# Nanobody substitutions against a histidine triad protein

The target is a histidine triad protein from Mycoplasmatota, and the sequence shown may be one domain of it. The binder is a nanobody (VHH) of 119 residues.

Target sequence: MDCIFCKIINNEIPSYKIYENDNVFAFLDIQPASEGHCIVIPKKHFKNFSECDDNYLKEVAIAKKQIVQILKDKLNPQGFNYLSNQEAIAGQSVFHYHEHIIPKYKENEGFILSANKVETKDVKSVYESLK

Starting nanobody: QVQLVESGGGMVQPGGSLRLSCAASGFTISDYYMSWVRRAPGKGPEWVSYIVPIEGTTLYADSVKGRFTISRDNAKNTLYLQMNSLKPEDTALYYCARIAISVLHKSYWGQGTQVTVSS

Modelled complex:
């Protein structure tokens, strides 16, 4: 499989590594939305969140907490956004499961949440269809 | 805005050389992971080479190591692939690609340039 993130994990492509353990690798995004924006990945290849083994999901989540503490201590952000895109339609460009940690310093800077609200079915109806 | 235009393909005999160019506009080529990808007749896409922002590190598929060289000219915002000692199995449509690894960007592809190696 030709995967840029697998190549980064294997030191075939250089990165600004900020965290690594047996199961998880994290590095700075080279086109960051904000200072300290980083990418957290399992060291085994899974296409996306849904396909990632539970054990690796747990390890990624734990690593994110540790990385967030480093970012708090060193960069003093005011908040964080966490993002993982699944499938190209949702913005996934590298098909190796990854989590973004995006520090927030000021409102209306860096990563900004926005939605084009669409008409949806009644919420109760949707709830009933999920049973 | 973002455009990638490949050129330099053609027909060559085995053992010959070609230099492919990819003129980039709408972004600074040295800030991104750039790649050459090829598609041989009846086959899926195959990555050929990367050049990366950090240190300008280059990486090659085993099938082309020692024969192909990826490079860039930052002043001309252009990516190159020097192909030497060409073989019939190098016959393919060659694409220049900007590979997105960030949520803020998407991957872009050129139209491709045909390379045909035959006697």
């Amino acid at each position: 499989m030709d995967c840029i993130f697998c190549k980064i994990i294997n030191n075939e492509i250089p990165s600004y590594k900020i965290y690594e353990n047996d199961n998880v690798f994290a590095f700075l995004d080279i086109q960051p939305a904000s200072e300290g924006h980083c990418i957290v990945i399992p060291k085994k290849h899974f296409k996306n969140f849904s396909e990632c083994d539970d054990n690796y999901l747990k390890e990624v989540a734990i690593a994110k907490k540790q990385i967030v503490q480093i970012l708090k201590d060193k960069l003093n952000p005011q908040g964080f956004n966490y993002l993982s895109n699944q499938e190209a339609i949702a913005g996934q460009s590298v098909f190796h499961y990854h989590e973004h940690i995006i520090p927030k310093y000021k409102e209306n800077e860096g990563f900004i949440l926005s939605a084009n609200k669409v008409e949806t079915k009644d919420v109760k109806s949707v709830y009933e269809s999920l049973k | 805005q973002v455009q990638l235009v490949e050129s330099g393909g053609g027909m060559v005999q085995p053992g010959g050389s070609l230099r492919l160019s990819c003129a980039a506009s709408g972004f600074t080529i040295s800030d991104y992971y750039m790649s050459w990808v090829r598609r041989a007749p009846g086959k899926g896409p195959e990555w050929v080479s990367y050049i990366v922002p950090i240190e300008g590190t280059t990486l090659y598929a085993d099938s082309v190591k020692g024969r192909f060289t990826i490079s860039r000219d930052n002043a001309k915002n252009t990516l190159y692939l020097q192909m030497n000692s060409l073989k019939p199995e190098d016959t393919a449509l060659y694409y220049c690609a900007r590979i997105a690894i960030s949520v803020l960007h998407k991957s872009y592809w050129g139209q491709g340039t045909q390379v045909t190696v035959s006697s």

Numbering runs sequentially along each chain and follows no antibody scheme. All structures and changes in binding are computed, and none is confirmed by measurement.

The site spans helix, loop and strand residues of the target. At the start, the binder's CDR1 meets target I4, I13, I30 and Q31, while CDR2 lies along the target loop from E12 to Y16. CDR3 hydrogen-bonds to target D29 and Q31 and reaches target I4, F5, L83, V94 and H100. Binder framework residue W47 contacts target D2 and K7.

## 1. V103I

Under V103I, the interface with the target is predicted to become stronger. In CDR3, binder V103 rests against target strand residues L83 and H100. Isoleucine keeps those contacts and also reaches target F111, so its extra carbon probably fills nonpolar space that valine leaves open. The substitution is carried forward.

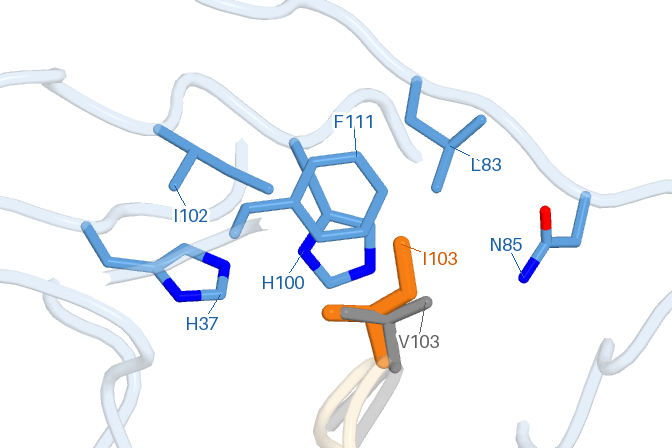
V103I among target H37, L83, H100 and F111, with the old side chain gray, the new one orange and target residues blue. Throughout, dashed lines are the polar contacts of just the one model drawn; the text follows the consensus of the predictions, so the two can differ.

## 2. Y50L, A100S and I101T

There is reason to expect that Y50L, A100S and I101T together make binding stronger. In CDR2, binder Y50 lies against target I4 and K7, whereas leucine only grazes target I13. Binder W47 also loses its hold on target D2 and K7, including the hydrogen bond to D2. In CDR3, S100 brushes target S93 and V94 as alanine does, and T101 keeps target I4, F5 and V94 but gives up I30.

These changes are mostly losses and do not explain the gain, nor can any one substitution be credited. All three are carried forward.

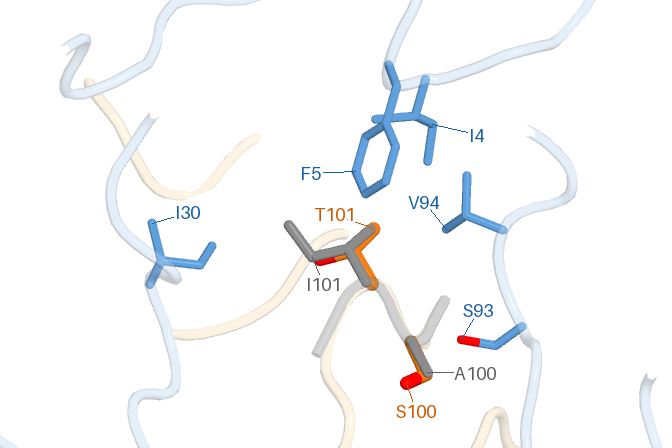
I101T and A100S beside target I4, F5, I30, S93 and V94.

## 3. P53V, L104G and H105S

Against the best design so far, P53V, L104G and H105S are predicted to give a better binder. Valine in CDR2 keeps proline's contact with target I30. In CDR3, binder L104 contacts target A33 and H105 contacts target Q31, but their smaller replacements have no lasting partner. Meanwhile, binder S100 gains a hydrogen bond to target S93, and binder T101 leaves target F5.

Smaller residues may let CDR3 settle differently, though the substitutions' effects cannot be separated. All three join those already kept.

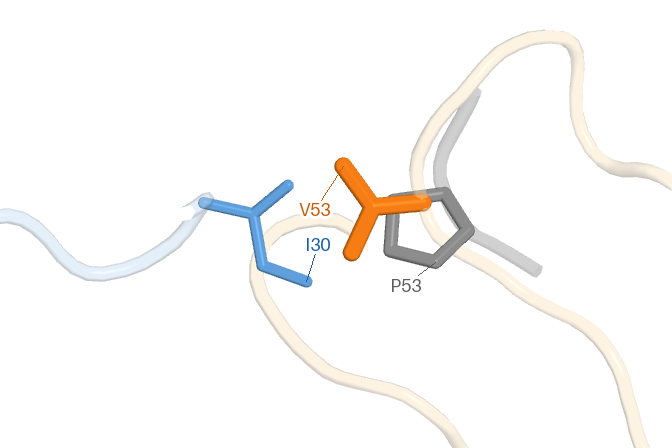
P53V next to target I30.

## 4. T101N

Introducing T101N lowers the binder's predicted affinity. Threonine in CDR3 sits against target I4 and V94, while asparagine touches target I30 instead. The amide lacks threonine's methyl group and branching near the backbone, and probably suits this nonpolar patch less well. T101 stays.

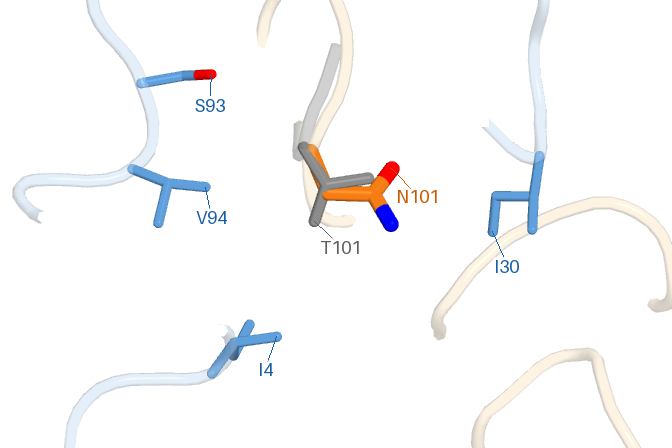
T101N with target I4, I30, S93 and V94.

## 5. I54F

For I54F, the computed effect on binding is strongly unfavorable. Binder I54 in CDR2 nestles against target P14, S15, Y16 and I30, whereas phenylalanine makes no consistent contact. New contacts from binder I99 to target I4 and from binder T101 to target F5 do not compensate. Both side chains are hydrophobic, so the likely problem is the ring's size and shape. I54 stays.

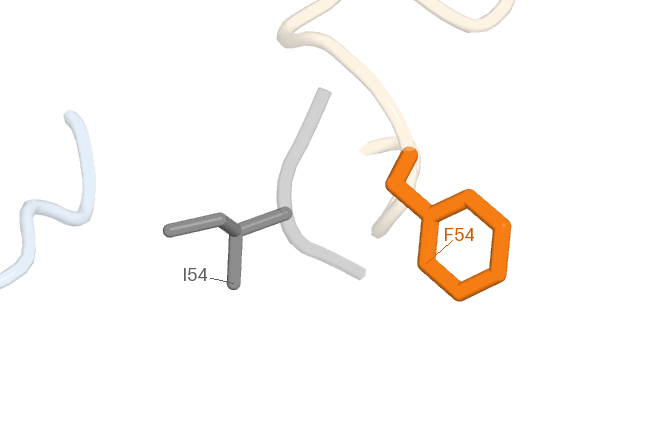
I54F, with the old binder laid onto the new pose and no target residue near enough to draw.

## 6. E55D

Our estimate is that E55D greatly diminishes binding. Glutamate in CDR2 only skims target P14, and aspartate lies more fully against it. Binder I99 and T101 also pick up target I4 and F5, respectively. The contacts do not explain so large a drop, although the shorter side chain may hold its charge too near a nonpolar surface. E55 stays.

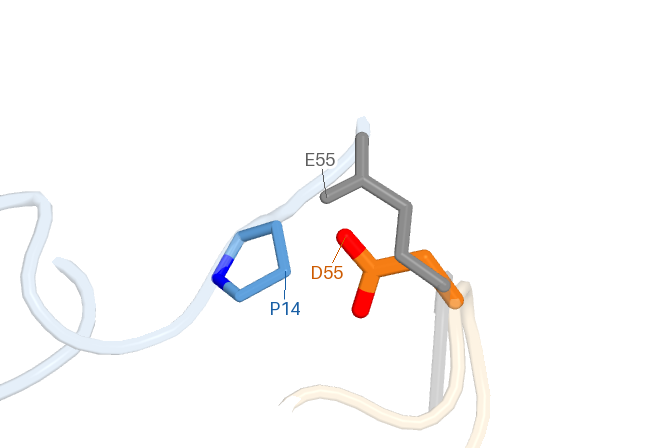
E55D next to target P14.

## 7. L50I

Under L50I, the modelled interface becomes neither stronger nor weaker. This CDR2 position trades a faint touch on target I13 for contact with target M1. The two isomers are alike in size and hydrophobicity, and the position appears to tolerate either. L50 is retained.

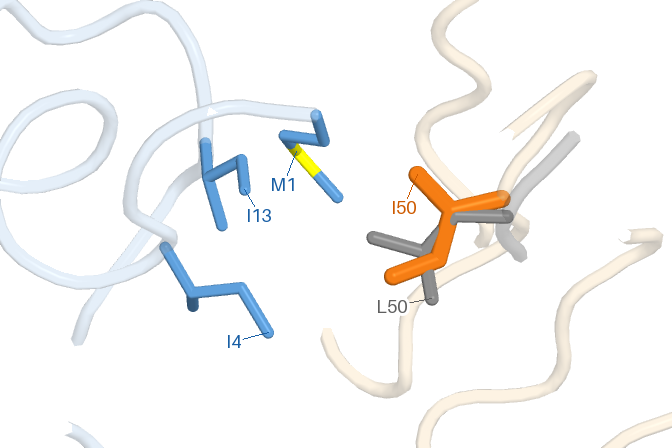
L50I with target M1, I4 and I13.

## 8. Y32N, V53P and T57I

There is reason to expect that Y32N, V53P and T57I together make binding weaker. In CDR1, asparagine preserves the hydrogen bond to target Q31 but loses tyrosine's packing against it. In CDR2, P53 still meets target I30, and I57 still meets target P14. Binder I99 and T101 gain target I4 and F5.

Losing the aromatic ring is a plausible cost, but the restored proline or the isoleucine could also contribute. None is kept.

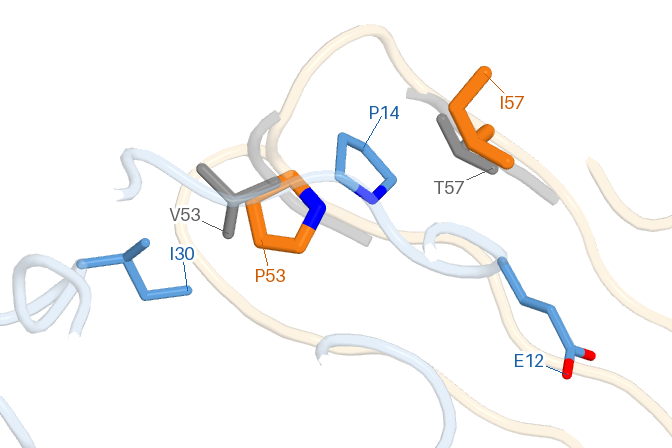
T57I and V53P beside target E12, P14 and I30.

## 9. V53W, S102P and I103Y

Against the best design so far, V53W, S102P and I103Y are predicted to leave a much poorer binder. The variant cannot be placed reliably on the target, so its contacts are unknown. Beforehand, binder V53 touches target I30, binder S102 hydrogen-bonds to target D29 and the Q31 backbone, and binder I103 sits among target H37, L83, H100 and F111.

Proline cannot donate a hydrogen bond, and the aromatic replacements may crowd their sites. Any of these could be responsible, and the design is set aside.

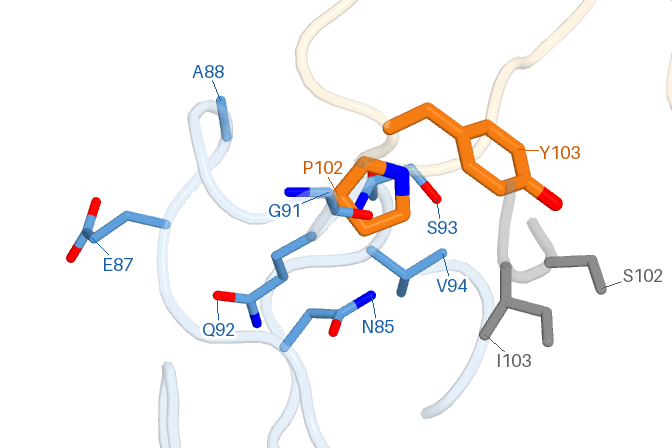
I103Y and S102P, with the variant laid onto the earlier design's pose, near target N85, E87, Q92, S93 and V94.

## 10. V52H

Introducing V52H sharply lowers the expected affinity. Valine in CDR2 lies against target I13 and P14, and with histidine no dependable binding arrangement emerges. A larger, polar ring is probably a poor match for this hydrophobic spot. V52 stays.

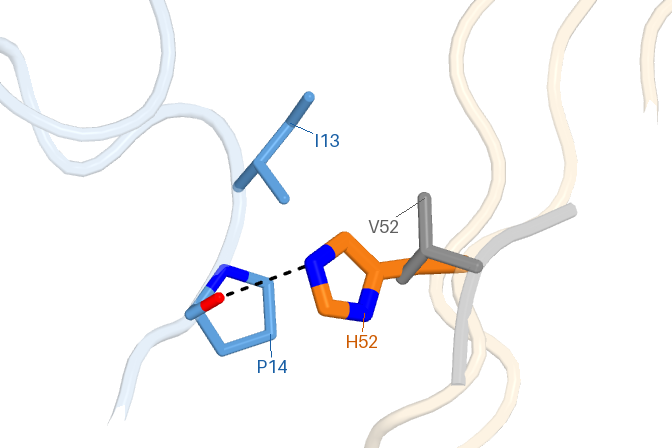
V52H beside target I13 and P14.

## 11. I54L, L59V and S100R

For I54L, L59V and S100R together, the prediction is strongly unfavorable. In the best design so far, binder I54 covers target P14 through Y16 and I30, binder L59 meets target K7 and I13, and binder S100 hydrogen-bonds to target S93. The variant's placement is too uncertain to assign contacts.

Arginine may be too bulky for serine's place in CDR3, or the reshaped CDR2 side chains may fit less well. None is carried forward.

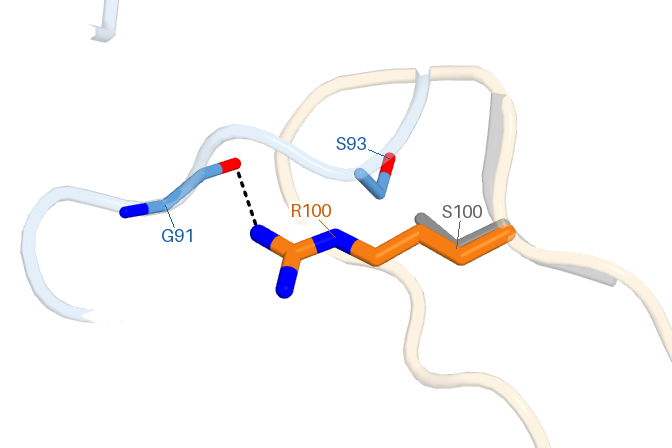
S100R near target G91 and S93.

## 12. T57W, L59W and S102T

Our estimate is that T57W, L59W and S102T together diminish binding. In CDR2, W57 extends from target P14 to S15 and Y16. Binder W59 keeps target K7 and I13 and adds packing and a hydrogen bond with E12. In CDR3, T102 still hydrogen-bonds to target D29, but rests against Q31 without serine's bond to its backbone.

Elsewhere, binder W47 shifts from target M1 to I4, binder L50 settles against target I13, and binder E55 hydrogen-bonds to target Y16. Binder D31 loses its backbone bond to target Q31, and binder V52 loses target I13. The added contacts seem not to repay the disruption, perhaps especially around target Q31. The design is dropped.

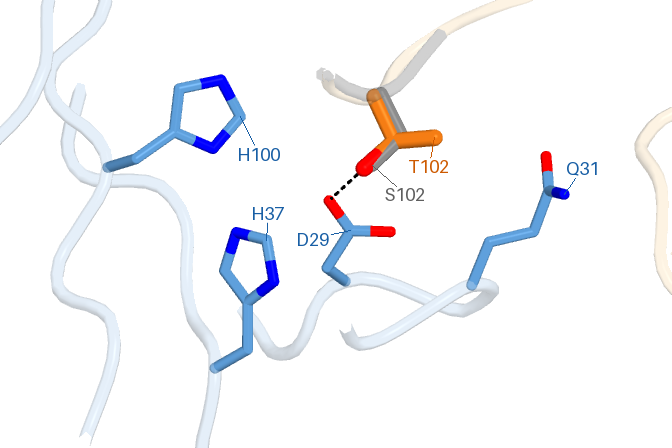
S102T with target D29, Q31, H37 and H100.

## 13. Y32V, E55D and I103L

Under Y32V, E55D and I103L, the interface is predicted to become much weaker. Binder V32 touches target Q31 but lacks tyrosine's hydrogen bond, and binder D55 again lies closer against target P14. Binder L103 keeps all of isoleucine's partners. Binder S100 loses a hydrogen bond to target S93, while binder T101 regains target F5.

E55D is very costly alone and could account for this result, so the effects of the other substitutions remain unclear. None is kept.

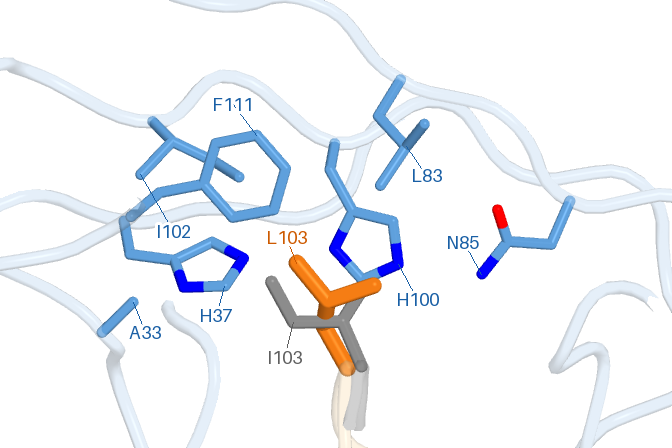
I103L among target H37, L83, H100 and F111.

## 14. Y32A, T101A and I103N

There is reason to expect that Y32A, T101A and I103N make binding far weaker. No trustworthy structure of the complex results. The alanines remove the binder groups that meet target Q31 from position 32 and target I4 and V94 from position 101. Asparagine puts a polar amide where isoleucine meets target L83 and F111. Lost packing is a likely cause, but it cannot be assigned to one position. The design is set aside.

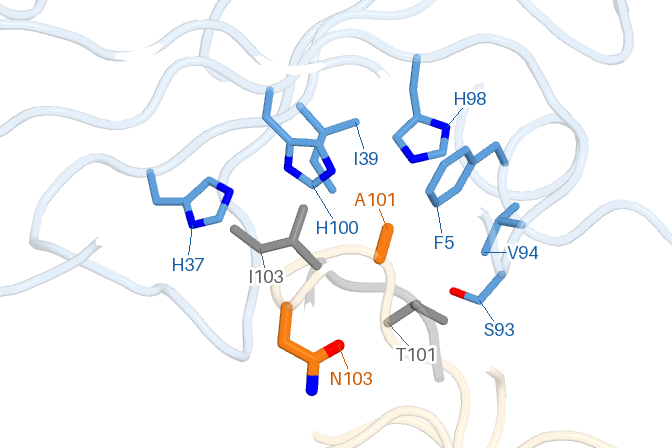
I103N and T101A near target F5, H37, I39, V94 and H100.

## 15. Y33I, S100H and T101L

Against the best design so far, Y33I, S100H and T101L are predicted to leave a far poorer binder. Its position on the target is unresolved. Isoleucine removes the CDR1 ring that spans target I4, I13 and I30. In CDR3, histidine replaces the serine bonded to target S93, and leucine changes the shape facing target I4 and V94. Lost packing or crowding could each contribute. None is kept.

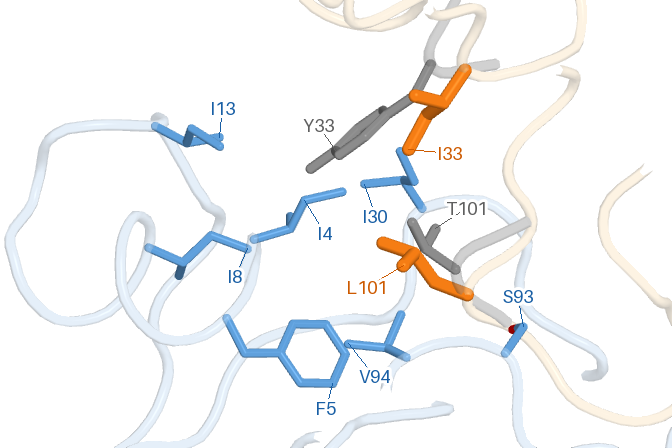
T101L and Y33I with target I4, F5, I13, I30 and V94.

## The best design and what the target favors

Design 3 is the best overall, carrying Y50L, P53V, A100S, I101T, V103I, L104G and H105S. It is predicted to bind far better than the starting nanobody, with moderate confidence in the modelled interface.

Final sequence: QVQLVESGGGMVQPGGSLRLSCAASGFTISDYYMSWVRRAPGKGPEWVSLIVVIEGTTLYADSVKGRFTISRDNAKNTLYLQMNSLKPEDTALYYCARISTSIGSKSYWGQGTQVTVSS

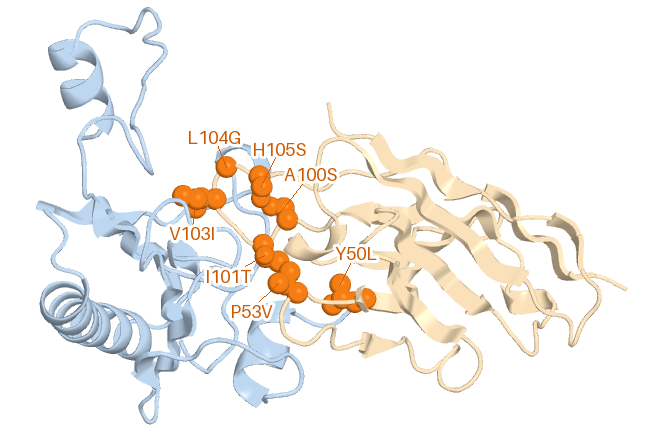
The whole final complex, with the target pale blue, the binder pale orange and side chains that differ from the start as orange spheres.

The predictions favor compact, branched hydrophobic side chains on the target's nonpolar patches. Binder V52 and I54 cover the target loop from I13 to Y16, and binder I103 fits among target H37, L83, H100 and F111. At binder position 101, threonine suits target I4 and V94 better than asparagine does. Single substitutions support each of these choices.

The favored design also keeps aromatic binder Y32 on target Q31, and Y33 across target I4, I13 and I30. Small hydroxyl side chains supply hydrogen bonds, from binder S100 to target S93 and from binder S102 to target D29 and Q31. These preferences are less certain because they come from combined substitutions.

Binder position 50 accepts leucine or isoleucine, and positions 104 and 105 need no lasting target contact. The predictions argue against histidine at binder position 52, phenylalanine at 54 and aspartate at 55, and against adding bulk merely to touch more of the target.